Biochemist: What is the starting design, and how does it sit?

Structural biologist: It is a 64-residue minibinder against a pentapeptide repeat-containing protein from Cyanophyceae. Structures and binding changes alike are computed, not measured.

Biochemist: The target sequence is: MFAKSSSQTRHLDLKGADLICASLSGANLSNANFKGADLSGANLNAANLSAAELTNTSLMETRLTQANLNNASLCNANLRFADLRNANLSHADLSKAHLCHTNLKGANLQNANLTGAFLRGANLEGVDLSTVCLCKTVMPDGQIENRDCTEIETL

The starting binder is: DYTFDEGLDVSGMSAEQLNALFRELFREIMRAHKNAKTKEEVKNADEQLLKLIKKFNEELAKLD

Structural biologist: Its two helices lie along a mostly loop stretch of the target, from T9 to about N28 and L29. Hydrophobic binder residues cover target leucines, while polar ones reach backbone and charged groups.

Biochemist: How would N19I with F26I change the interaction?

Structural biologist: It is predicted to weaken it. In helix 1, N19 hydrogen-bonds to the backbone of target T9, H11 and D13, which isoleucine's side chain cannot do. Position 26 trades target A17 and L19 for L12, and binder F22 loses its contacts. Either substitution could be responsible.

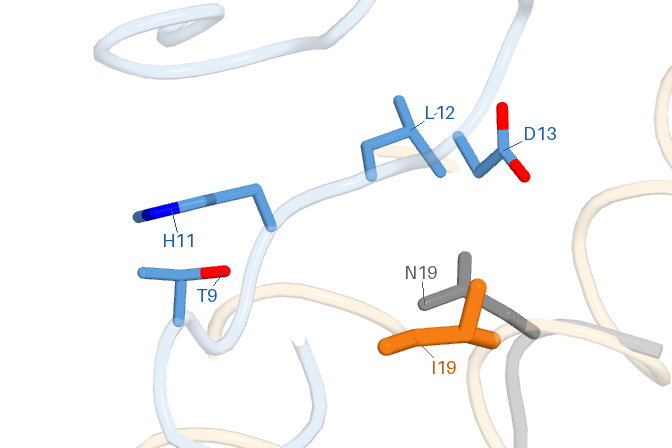
N19I near target T9, H11, L12 and D13, with the old side chain gray, the new one orange and target residues blue. Each close-up shows one of several predicted models, with close polar atoms joined by dashes; only those that persist from model to model count as bonds in the text.

Biochemist: What happens to binding with N19K and D46S?

Structural biologist: Predicted binding drops sharply, and the model finds no reliable placement. N19 and helix 2's D46 both hydrogen-bond to target backbone in the reference, our best design so far, so the pair may remove anchors from both helices.

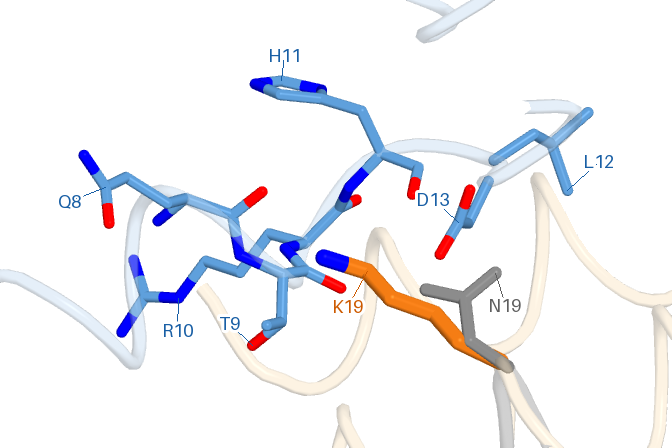
N19K, overlaid on the earlier design's pose, with target Q8 through D13.

Biochemist: If you tried D64G, what would you anticipate?

Structural biologist: A predicted decline. The binder's terminal aspartate forms a salt bridge with target R10, whereas glycine makes no lasting contact. That charge pair probably secures this end.

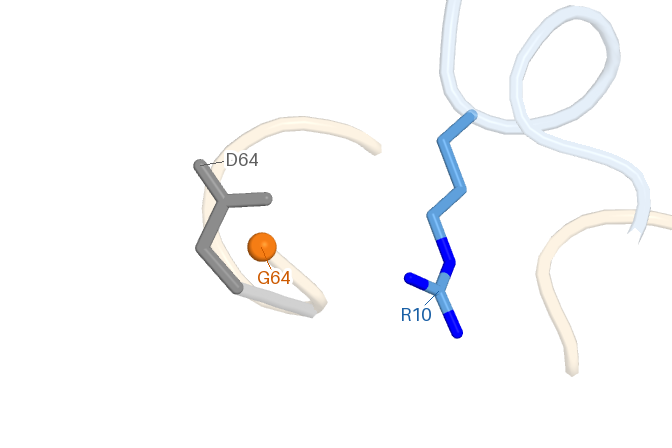
D64G with target R10.

Biochemist: Would the N57Q candidate bind less well than the reference?

Structural biologist: No, it is predicted to bind better and becomes the reference. In helix 2, glutamine preserves the contact with target L12 and the hydrogen bond to N28's backbone. It also bonds to the backbone of target S30, presumably through its extra reach.

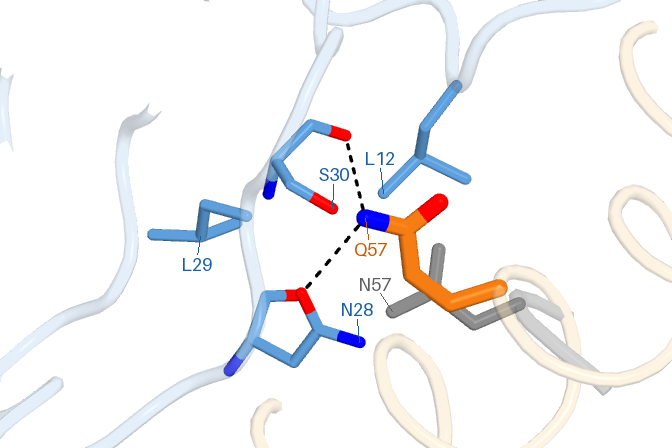
N57Q with target L12, N28, L29 and S30.

Biochemist: How would R23I affect the interaction?

Structural biologist: It would weaken it greatly, by prediction. Isoleucine still lies against target D13 but cannot form arginine's salt bridge, likely leaving that carboxylate covered without a partner.

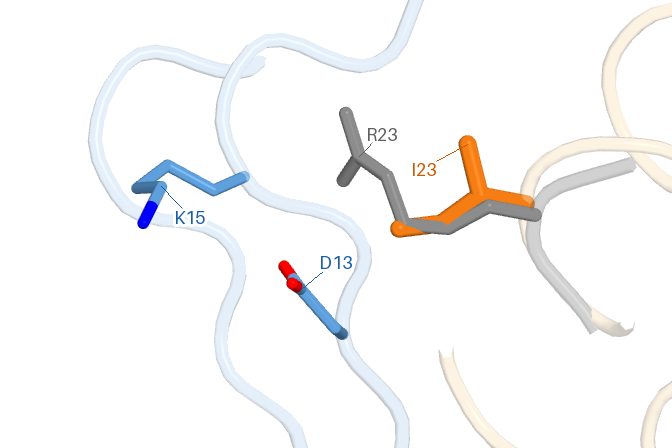
R23I with target D13 and K15.

Biochemist: Suppose we introduce D46L. What happens?

Structural biologist: Computed binding falls steeply. Aspartate rests against target S23, while leucine contacts A22 instead. A small polar group may suit the serine's surroundings better than a hydrocarbon.

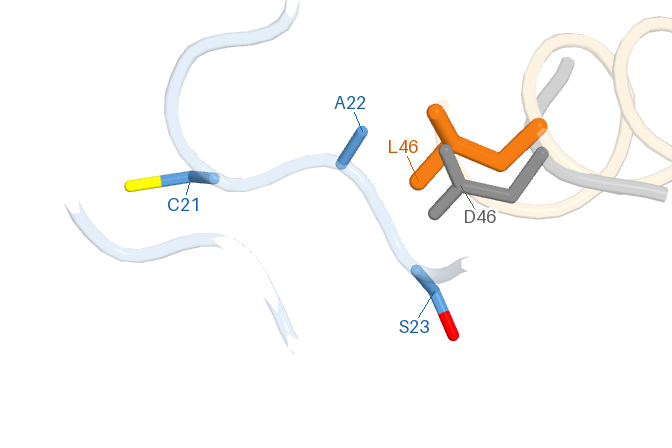
D46L with target C21, A22 and S23.

Biochemist: What would you expect from Q57T?

Structural biologist: A decline in modelled binding. Threonine only grazes target L12 and N28, and the backbone hydrogen bonds disappear. It is polar but apparently too short.

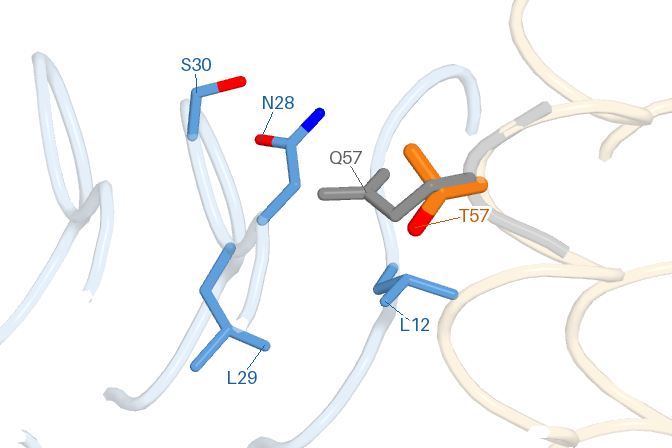
Q57T with target L12, N28, L29 and S30.

Biochemist: Would R23K with D64G bind less well?

Structural biologist: Yes, the prediction is weaker. Lysine retains the salt bridge to target D13, but glycine gives up the one to R10. D64G was unfavorable alone, so lysine's own cost is unclear.

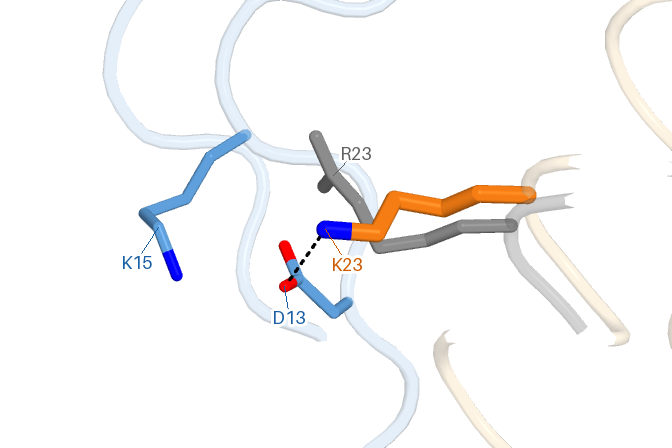
R23K with target D13 and K15.

Biochemist: How would F22N and D46N change things?

Structural biologist: They are predicted to weaken binding substantially. Helix 1's F22 covers target L12 and L14, which asparagine merely brushes. N46 stays against target S23 and hydrogen-bonds to its backbone. I suspect the lost hydrophobic cover, although neither substitution is isolated.

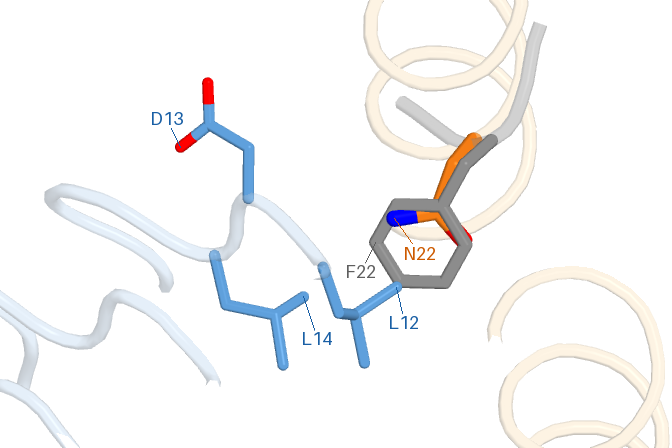
F22N with target L12, D13 and L14.

Biochemist: What happens with N19M?

Structural biologist: Predicted binding decreases heavily, with no dependable pose. Methionine cannot replace the amide's hydrogen bonds to the backbone of target H11 and D13. Together with the isoleucine and lysine candidates, this suggests that asparagine helps position the binder.

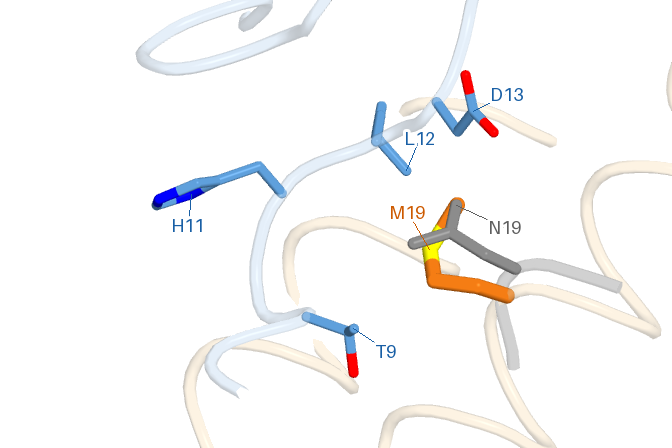
N19M with target T9, H11, L12 and D13.

Biochemist: And if you tried L49V with L50A?

Structural biologist: I would anticipate a large decline from the model. Both helix 2 leucines press against target L24, while the smaller replacements hardly reach the target. That leucine probably needs their bulk around it.

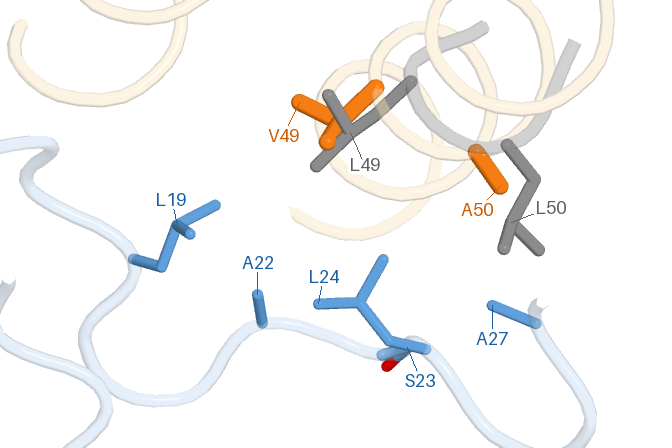
L49V and L50A with target L19, A22, S23, L24 and A27.

Biochemist: Would F22L with H33R bind less well than the reference?

Structural biologist: No, predicted binding improves, and both carry forward. Leucine still covers target L12 and L14, so an aromatic ring seems unnecessary. Further along helix 1, histidine only skims target I20, whereas arginine hydrogen-bonds to C21's backbone. The credit cannot be divided here.

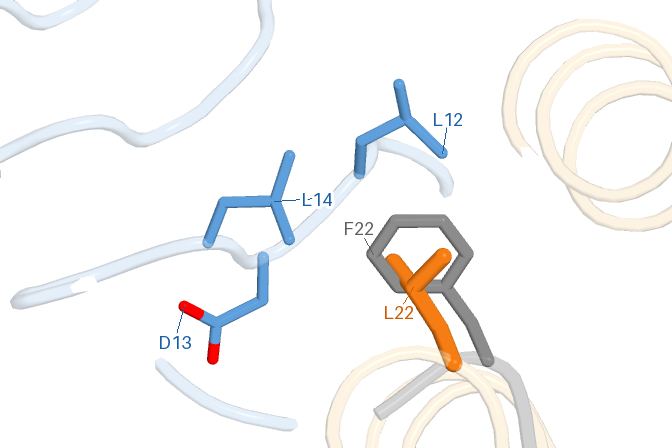
F22L with target L12, D13 and L14.

Biochemist: How would F56Y and D64Y alter the interaction?

Structural biologist: They would weaken it considerably in the model. Either ring at helix 2 position 56 scarcely meets target L12, while Y64 forfeits the salt bridge to R10. That loss plausibly contributes, but F56Y may too.

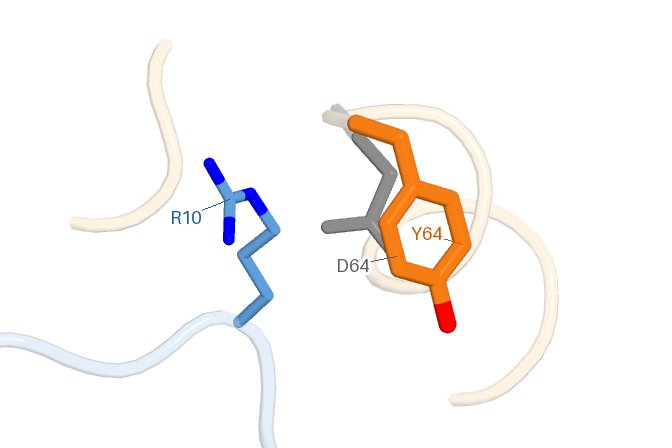
D64Y with target R10.

Biochemist: What does D46S do by itself?

Structural biologist: Computed binding decreases. Aspartate hydrogen-bonds to the backbone of target S23 in this reference, and serine makes only glancing contact. Polarity without enough reach seems insufficient.

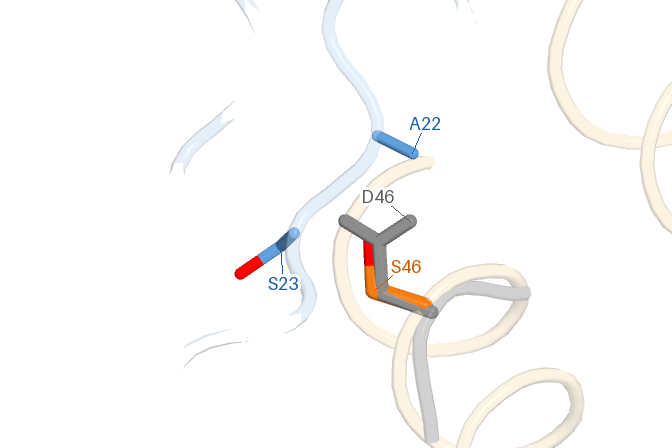
D46S with target A22 and S23.

Biochemist: What would you anticipate from A15G with F26V?

Structural biologist: A predicted improvement, giving a new reference with both. In helix 1, glycine loosens contact with target T9. Valine keeps target L14 and L19 but loses A17 and D18. Binder L49 gains target L19 and R33 settles against C21, although Q57 loses its bond to target S30. The helices may seat differently, but these contacts do not clearly explain the gain.

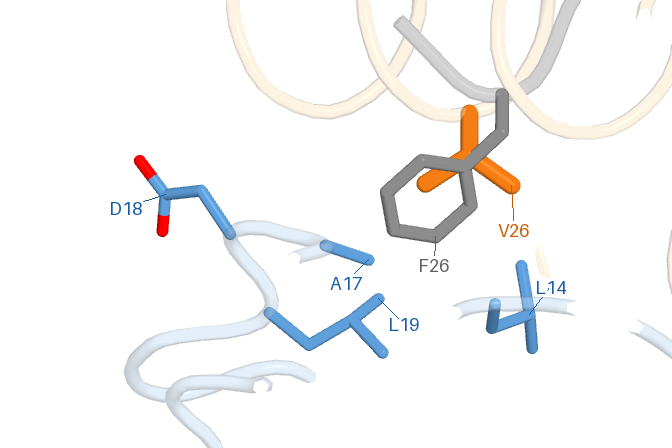
F26V with target L14, A17, D18 and L19.

Biochemist: Would L49E with F56M bind less well?

Structural biologist: Yes, far less well by prediction. Glutamate keeps target L24 but loses L19, and position 56 remains marginal. Placing a charge against a leucine patch is the likelier cost.

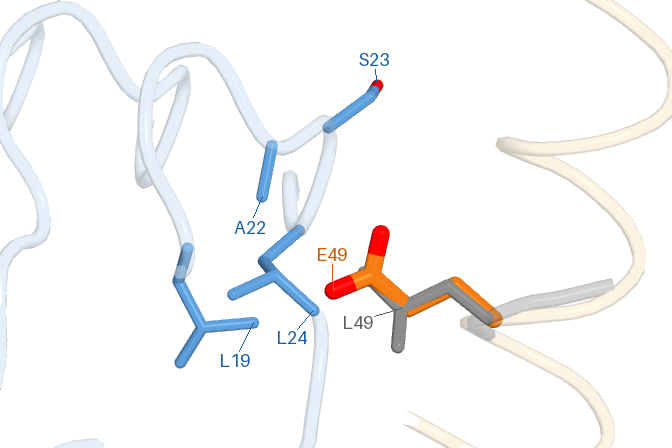
L49E with target L19, A22, S23 and L24.

Biochemist: How would R33H and L63T change the interaction?

Structural biologist: Predicted binding stays about the same, so the reference stands. Histidine still contacts target C21 without arginine's backbone hydrogen bond, and position 63 in helix 2 stays peripheral, near target T9. That bond may therefore matter little.

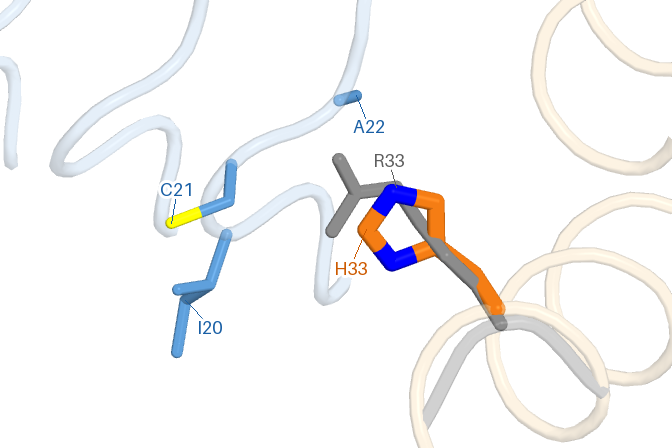
R33H with target I20, C21 and A22.

Biochemist: Which design comes out best overall?

Structural biologist: The one carrying A15G, F22L, F26V, H33R and N57Q, with a confidently modelled interface and far better predicted binding than the start: DYTFDEGLDVSGMSGEQLNALLRELVREIMRARKNAKTKEEVKNADEQLLKLIKKFQEELAKLD

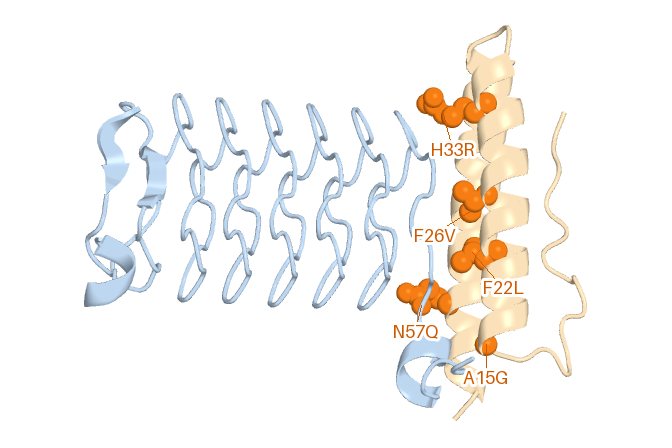
The final complex, with the target pale blue, the binder pale orange and side chains that differ from the start as orange spheres.

Biochemist: So what does this target want from a binder?

Structural biologist: The predictions favor hydrophobic cover for target L12, L14, L19, L24 and L29, supplied by binder L22, V26, M30, L49, L50, I53 and L60. Aliphatic side chains can serve at 22 and 26, and position 33 accepts histidine or arginine.

They also favor polar groups that reach the target's backbone: asparagine at 19 for H11 and D13, aspartate at 46 for S23, and glutamine at 57 for N28. Binder R23 and D64 provide opposite charges for target D13 and R10.

On these predictions, avoid replacing N19, shortening the side chains at 46 or 57, making 46 hydrophobic, or removing either salt bridge. Paired substitutions also argue against a polar residue at 22, a charge at 49, and shrinking 49 and 50 together.